# Redesigning a two-helix contact surface against a Bdellovibrio OsmC family protein

The target was an OsmC family protein from Bdellovibrio, or possibly one domain of it. Proteins of this family are best known for helping bacteria to detoxify peroxides.

Target sequence: MKFSVKSAAQPGIHVNWQTSTISTDQALPSAVPVQFGGLGRAFSPEDFYALSISNCLIGTFKVYAEKSALQFEEITCDCTLDVDRNEQGVPWMSKVDINVQLYHPSSKEKAEALIKKTIRESMVLNSIKTAINVHFEIIQ

The site lay mainly on target helices, with Y64, K67 and S68 on one side and E109, K110, A113, L114, K117, R120 and E121 on the other; A69 sat in a loop. It combined a small nonpolar patch, A113 and L114, with a surround rich in positive charge and two acidic residues, E109 and E121.

The binder was a minibinder of 81 residues, and its first two helices faced this site.

Starting design: NKEEEEIQKEIYEVEDLFFDVIWNYAQSKEQIDQGDAILIKFMKEIDELKANGASAEAFRAKEKEYRQKAKEFKEYLLARQ

Predicted complex (target, then binder):
């Protein structure tokens, strides 16, 4: 099983670029973030990293909820990513704080078990070195 | 502590056993609901043990009980396929 992406850019830290995947013909705008002196106004590498985490949690939960016939109104996942410098002065993604909210599930107890299963089985969370803090709330 | 972490991992393994049985063998909403009722009862009994400060031995006895219930539920579902 393989996934394929492409990014192509011209010179200049204020020159945004396009990023694509074989999964769709829609491209996404990409930028160096303003925090690193870029133009911003597009998705940064840090944004894509945090989005990979939030989207993995949402997608995995949707699969588990469907297999379990759990009904719900909405799931949200907010990620806050910290970028710090390591001992060599190189920036790295040091910590992520994740807040998951599940609205109006048909069974609170089942939803809680499935959210916990989603968090411990998330492929992205299990593949990264970033320190992970996850909180979730079920809203009735 | 390490023992509490091991017990929590074992509890998740029992929950996962029920999810695996339900996801692979239940063929109707009624059968899903039957499996859910057993799983939810396990989770409630675990919460009671935690609230009472139960020993690791008590948790493991409960886990063994529900591993057997998962096996019986799987056999129940297979007999109806």
């Amino acid at each position: 099983m393989k996934f394929s992406v492409k990014s192509a850019a011209q010179p200049g830290i204020h020159v945004n670029w396009q990023t694509s995947t074989i999964s769709t013909d829609q491209a996404l705008p990409s930028a160096v973030p303003v925090q690193f002196g870029g133009l911003g106004r597009a998705f940064s590498p840090e944004d894509f990293y945090a989005l990979s985490i939030s989207n993995c949690l949402i997608g995995t939960f949707k699969v588990y909820a469907e297999k379990s016939a759990l009904q719900f109104e909405e799931i949200t996942c907010d990620c806050t990513l910290d970028v710090d410098r390591n001992e060599q002065g190189v920036p790295w993604m040091s910590k992520v704080d994740i807040n998951v909210q599940l609205y109006h599930p048909s069974s609170k107890e089942k939803a809680e078990a499935l959210i916990k299963k989603t968090i411990r089985e998330s492929m992205v969370l299990n593949s990264i070195k970033t320190a992970i803090n996850v909180h979730f709330e079920i809203i009735q | 502590n390490k023992e509490e972490e091991e017990i929590q991992k074992e509890i998740y393994e029992v929950e996962d056993l029920f999810f695996d049985v339900i996801w692979n063998y239940a063929q109707s909403k009624e059968q899903i609901d039957q499996g859910d009722a057993i799983l939810i009862k396990f989770m409630k009994e675990i919460d009671e043990l935690k609230a009472n400060g139960a020993s690791a031995e008590a948790f493991r006895a409960k886990e063994k009980e529900y591993r057997q219930k998962a096996k019986e539920f799987k056999e129940y579902l297979l007999a109806r396929q």

On binder helix 1, Y12 packed against the target's R120, D16 formed salt bridges with K117 and R120, F19 covered A113, L114 and K117, and W23 lay against Y64, K67 and K117 with a hydrogen bond to S68. On binder helix 2, D36 paired with K110, I40 packed on E109, and M43 touched E109 and A113.

Structures and outcomes in this section were all computed, so every statement about binding is an inference from modelling and not an observation. Each candidate was compared with the working design, which it replaced only if it ranked better.

## 1. Candidate F19T

The change F19T, on binder helix 1, made a far poorer predicted binder. F19 had packed on the target's A113, L114 and K117; with threonine, the model could not place the binder reliably. Threonine is smaller and more polar, so the likely loss was nonpolar cover over A113 and L114.

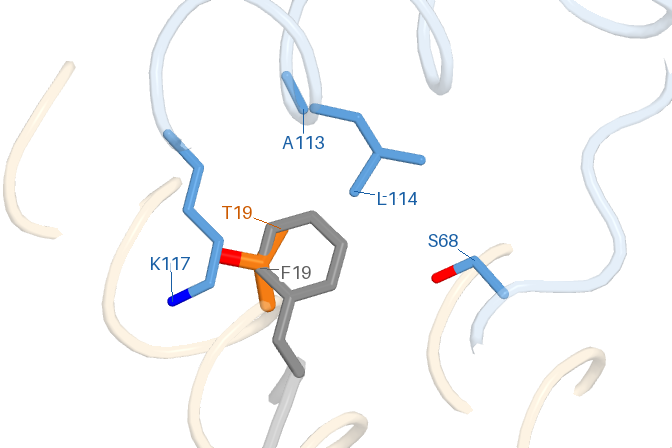
Close-up of F19T, with the old side chain in gray, the new one in orange and target residues S68, A113, L114 and K117 in blue. Dashes in these pictures mark polar contacts in a single prediction; some don't hold up in repeat predictions, and the text doesn't count them.

## 2. Candidate Y12I, D16H, I40S

Y12I and D16H on helix 1 were combined with I40S on helix 2, and the candidate ranked far lower than the working design. Before the changes, Y12 packed on the target's R120, D16 bridged K117 and R120, and I40 lay against E109. Afterwards no dependable binding arrangement was predicted. Losing the negative charge of D16 beside two basic residues may have contributed, but the three changes cannot be separated.

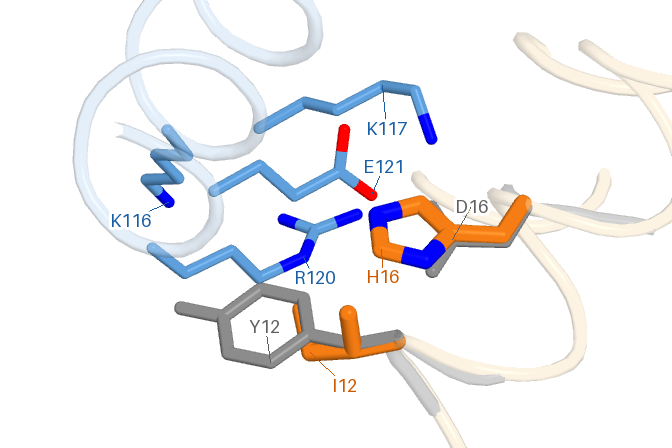
Close-up of Y12I and D16H, laid onto the earlier design's pose, near target residues K116, K117, R120 and E121.

## 3. Candidate E15D

With E15D, a change on helix 1 that shortened the side chain but kept its charge, predicted binding was greatly reduced. E15 had made only glancing contact with the target's A113 and R120, and the aspartate version had no reliable predicted placement. Such slight contacts do not explain so large a drop.

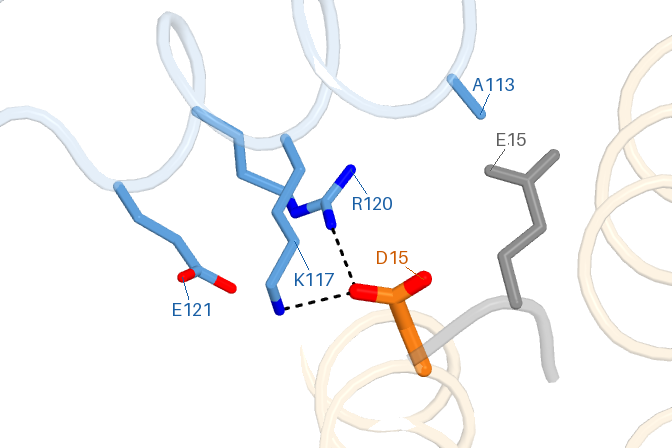
Close-up of E15D, with target residues A113, K117, R120 and E121.

## 4. Candidate F19Q

F19Q returned to the helix 1 phenylalanine, and the modelled interface deteriorated severely. The original ring had covered the target's A113, L114 and K117, whereas the glutamine candidate gave no pose that could be trusted. Glutamine is longer than threonine but also polar, which suggests that the position called for nonpolar character and not merely length.

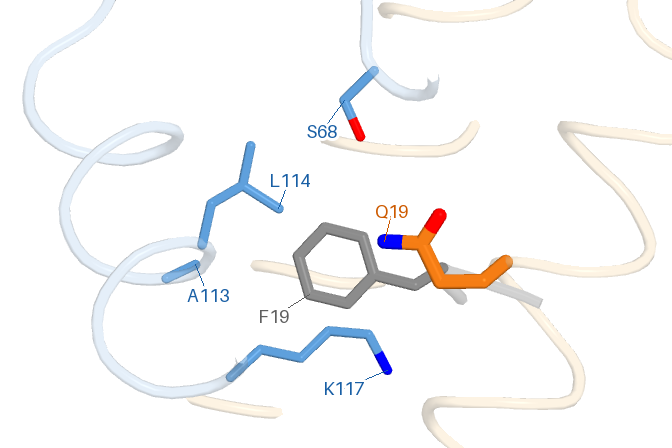
Close-up of F19Q, with target residues S68, A113, L114 and K117.

## 5. Candidate I32V, D36E, I40A

Three helix 2 changes, I32V, D36E and I40A, together gave a far poorer predicted binder. In the working design I32 only grazed the target's S68, A69 and K110, D36 formed a salt bridge with K110, and I40 packed on E109. None of these contacts could be confirmed in the candidate, whose placement was uncertain. D36E kept the charge, while I32V and I40A trimmed nonpolar bulk; which of them mattered remained open.

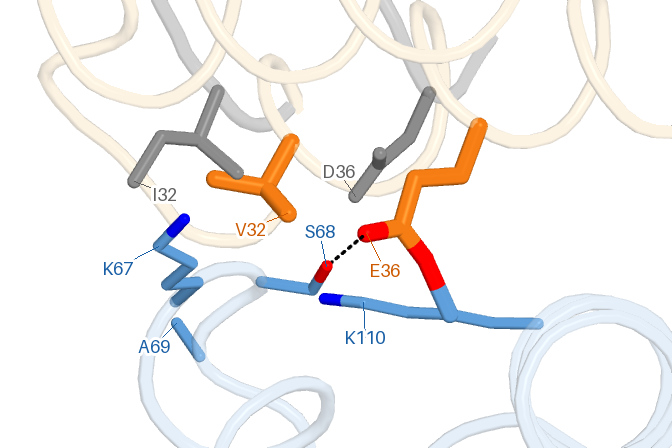
Close-up of I32V and D36E, with target residues K67, S68, A69 and K110.

## 6. Candidate D16Y, I40R, M43I

D16Y on helix 1 was tried with I40R and M43I on helix 2, and this candidate ranked far worse. D16 had bridged the target's K117 and R120, although it also sat near the like-charged E121; I40 had packed on E109, and M43 on E109 and A113. The model settled on no convincing pose. Tyrosine carries no charge to offset K117 and R120, a plausible but unisolated cause.

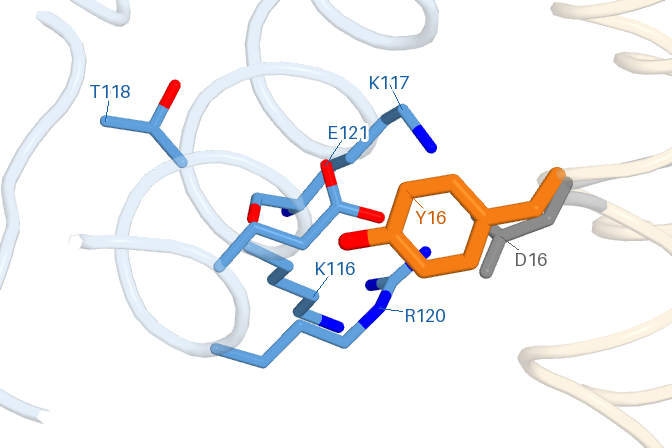
Close-up of D16Y, laid onto the earlier design's pose, with target residues K116, K117, T118, R120 and E121.

## 7. Candidate E15Y, F19L, D36E

E15Y, F19L and D36E were introduced together, and predicted binding fell sharply. E15 had been peripheral, F19 had packed on the target's A113, L114 and K117, and D36 had paired with K110. The altered binder could not be positioned with confidence. Leucine is nonpolar but lacks an aromatic ring, so F19L may have reduced cover on the patch; the companion changes prevent a firm conclusion.

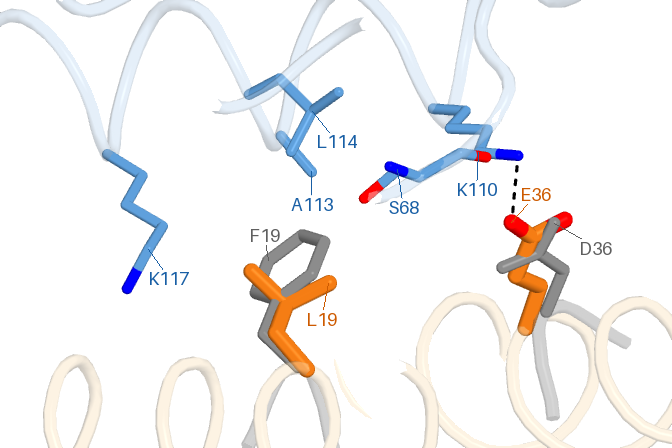
Close-up of F19L and D36E, with target residues S68, K110, A113, L114 and K117.

## 8. Candidate Y12F, I40T, M43R

The combination of Y12F on helix 1 with I40T and M43R on helix 2 ranked far below the working design. Y12 had packed on the target's R120, I40 on E109, and M43 on E109 and A113; the candidate's own contacts were too uncertain to read. Y12F retained the aromatic ring, whereas the other two changes added polarity or charge where nonpolar side chains had been. The more disruptive changes may therefore have been those on helix 2, though no variant tested this.

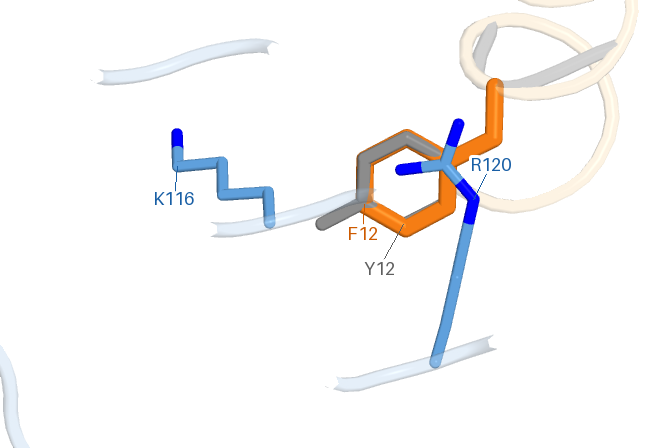
Close-up of Y12F, laid onto the earlier design's pose, with target residues K116 and R120.

## 9. Candidate D16M, D36E, I40V

D16M, D36E and I40V were modelled as a set, which proved a much poorer predicted binder. The salt bridges from D16 to the target's K117 and R120, the pairing of D36 with K110 and the packing of I40 on E109 all gave way to an unreliable prediction. Methionine cannot supply the charge that D16 had offered the basic pair, but the set does not show whether this was decisive.

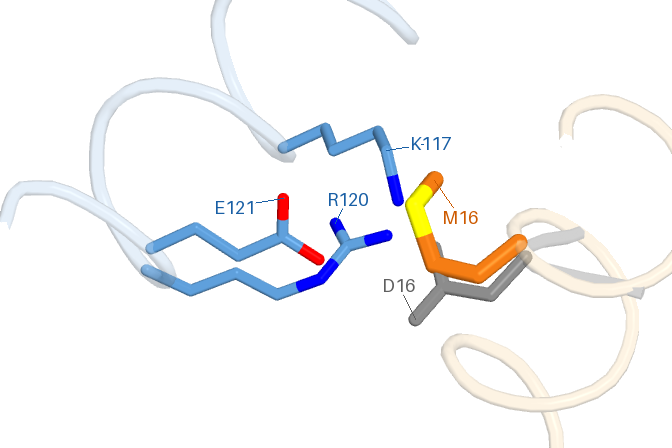
Close-up of D16M, laid onto the earlier design's pose, with target residues K117, R120 and E121.

## 10. Candidate E15R, D36F, M43S

E15R on helix 1 was combined with D36F and M43S on helix 2, and the modelled interface improved greatly. F36 replaced the salt bridge to the target's K110 with packing across S68, K110 and L114. R15 still only grazed A113, and S43 kept no steady contact. Elsewhere, I32 now packed on S68 and D33 formed a salt bridge with K110, so that lysine kept an acidic partner. The added nonpolar surface of F36 is a reasonable explanation, although the changes were not separated. All three were carried forward.

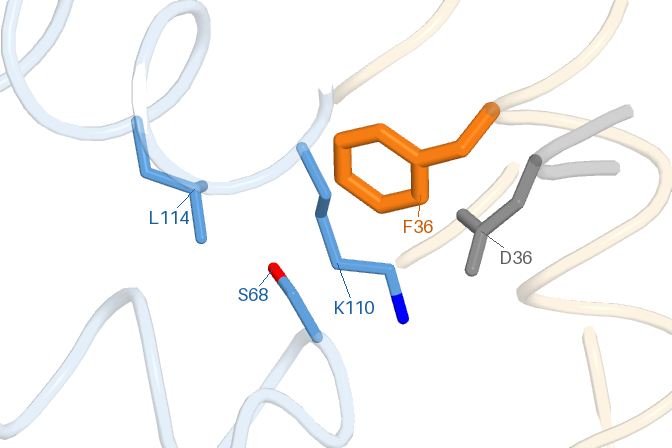
Close-up of D36F, with target residues S68, K110 and L114.

## 11. Candidate I32A

I32A, on helix 2 of the new working design, ranked far worse. I32 had packed on the target's S68, and alanine barely reached it. The binder's K29 gained packing on A69, which evidently did not compensate in the prediction. The smaller side chain probably left too little nonpolar contact.

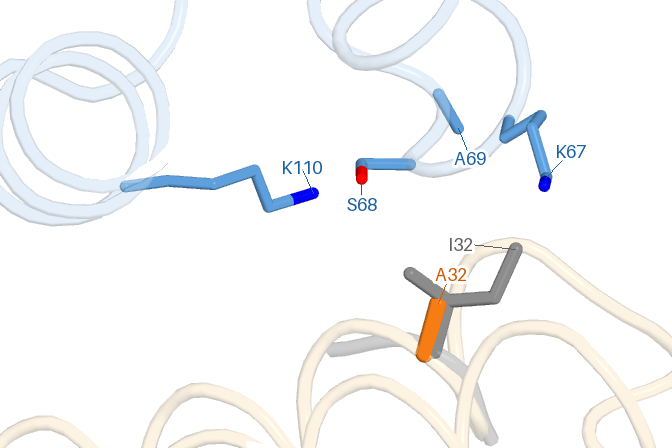
Close-up of I32A, with target residues K67, S68, A69 and K110.

## 12. Candidate R15S

For R15S, on helix 1, predicted binding was improved. R15 had only brushed the target's A113, and S15 made no steady contact at all. The contacts do not account for the gain; a small, uncharged side chain may simply have suited this edge better than a long, charged one. S15 was carried forward with F36 and S43.

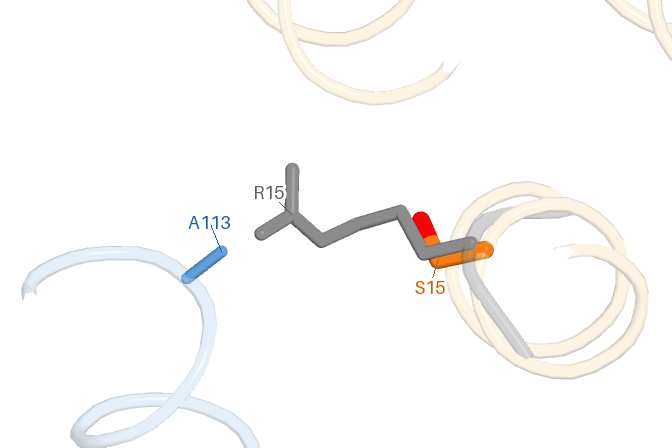
Close-up of R15S, with target residue A113.

## 13. Candidate F19H, F36L, I40K

F19H on helix 1 was joined by F36L and I40K on helix 2, and the result was a far poorer predicted binder. F19 had covered the target's A113, L114 and K117, F36 had packed on S68, K110 and L114, and I40 on E109. No trustworthy placement remained. Histidine is more polar than phenylalanine, and leucine has no aromatic ring, so cover around L114 may have suffered at both positions, but the shares of blame are unknown.

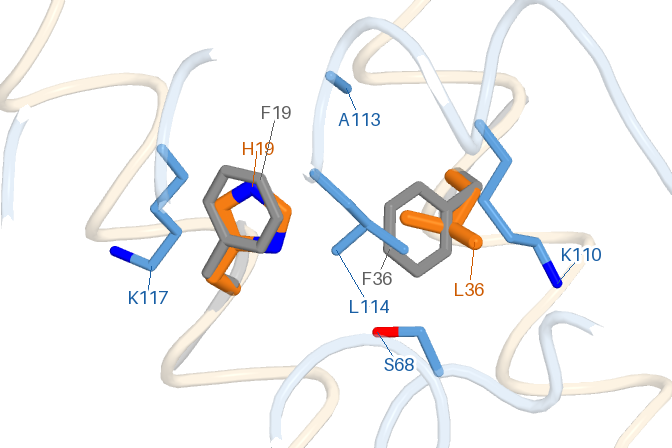
Close-up of F19H and F36L, laid onto the earlier design's pose, with target residues S68, K110, A113, L114 and K117.

## 14. Candidate Y12I, F36M, I40P

Y12I, F36M and I40P were made together, and the candidate ranked much lower. Here the listed contacts largely survived: I12 still packed on the target's R120, M36 on S68, K110 and L114, and P40 on E109. What disappeared was the salt bridge between the binder's K44 and E109. Proline tends to disturb helices, so I40P may have affected helix 2 and K44 with it, an inference that the combination leaves untested.

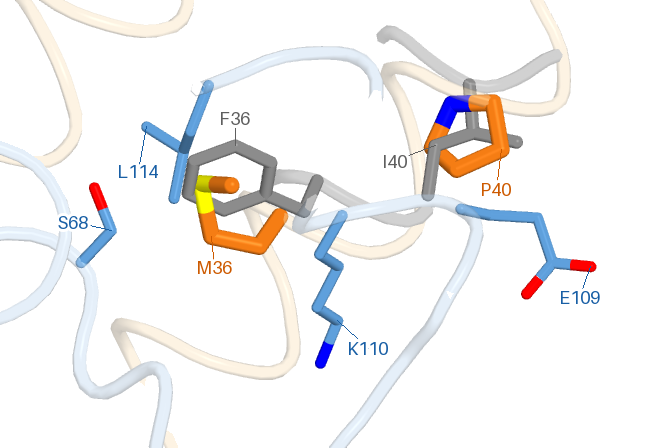
Close-up of F36M and I40P, with target residues S68, E109, K110 and L114.

## 15. Candidate D16N, W23Y, K44Y

D16N and W23Y on helix 1, with K44Y on helix 2, caused a severe deterioration in the modelled interface. N16 kept only a hydrogen bond to the target's K117 in place of two salt bridges. Y23 still packed on Y64 and K67 and bonded to S68, but no longer packed on K117. Y44 lost the salt bridge to E109, and F19 lost its packing on L114. New contacts from Y12 to E121 and K29 to A69 did not offset this. The loss of charge pairing is a likely contributor, not an isolated cause.

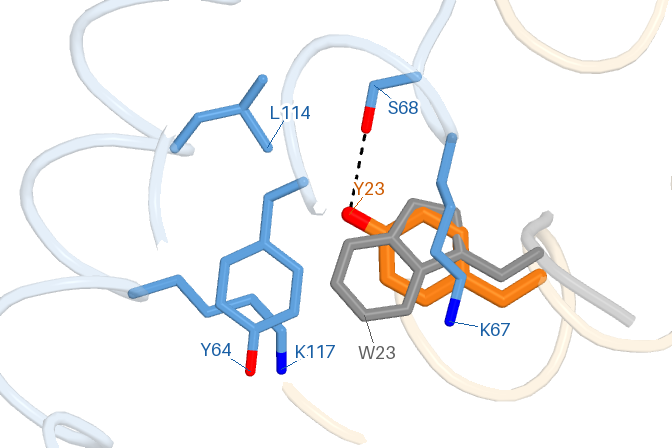
Close-up of W23Y, with target residues Y64, K67, S68, L114 and K117.

## 16. Candidate F36Y

F36Y, a single change on helix 2, ranked worse than the working design, though the fall was not among the large ones. Y36 kept the packing on the target's S68, K110 and L114 and added a hydrogen bond to S68. The extra bond evidently brought no net predicted benefit; the added polarity of the hydroxyl group may have been unfavorable at this largely nonpolar contact.

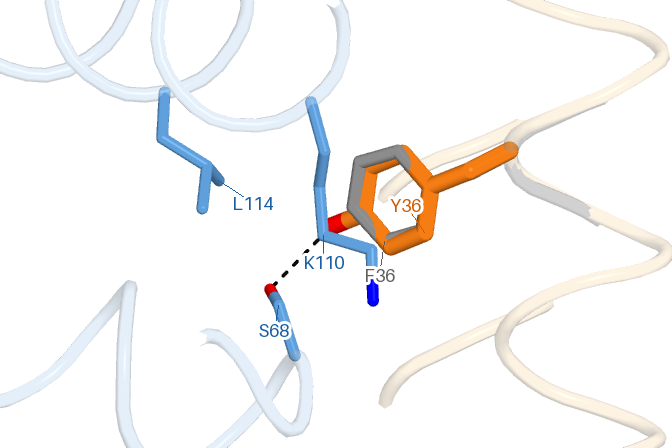
Close-up of F36Y, with target residues S68, K110 and L114.

## The resulting design

The best design overall was the one produced by R15S. Relative to the start it carried E15S, D36F and M43S, ranked far better, and had a confidently predicted interface.

Final design: NKEEEEIQKEIYEVSDLFFDVIWNYAQSKEQIDQGFAILIKFSKEIDELKANGASAEAFRAKEKEYRQKAKEFKEYLLARQ

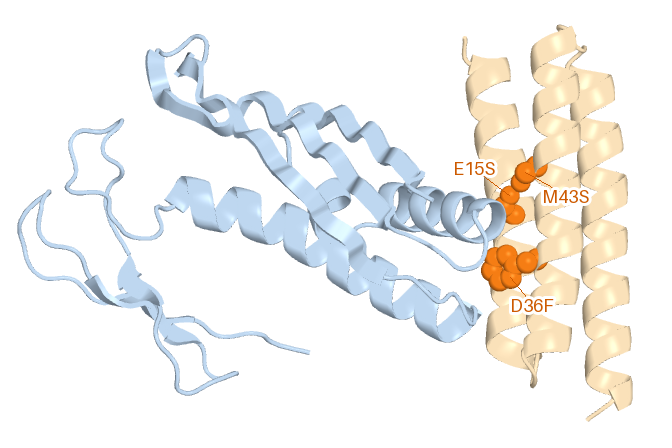
The whole final complex, with the target in pale blue, the binder in pale orange and the side chains that differ from the start as orange spheres.

## What this target favored in a binder

The predictions favored a nonpolar core ringed by matched charges. At position 19, a large aromatic side chain served the target's A113 and L114: threonine and glutamine each failed alone, while leucine and histidine failed only in combinations. At position 36, phenylalanine was preferred to tyrosine in a direct comparison; its advantage over aspartate, leucine or methionine is less certain, because those comparisons involved other changes. Position 32 called for more nonpolar bulk than alanine, facing S68.

Around this core, acidic side chains at positions 16 and 33 suited the basic K117, R120 and K110, and a lysine at 44 suited E109. Every replacement of D16 ranked far worse, but always alongside other changes; K44 was replaced only once, also in a combination, and D33 was never varied. W23, Y12 and I40 are likewise best kept, with the same reservation: their replacements were never tested alone.

Position 15 favored a small serine over arginine, yet aspartate fared badly in the original setting, so no simple charge rule holds there. Position 43 tolerated a serine without steady target contact. The predictions advise against polar substitutions at 19, trimming 32, and assuming that an additional hydrogen bond at 36 will improve binding.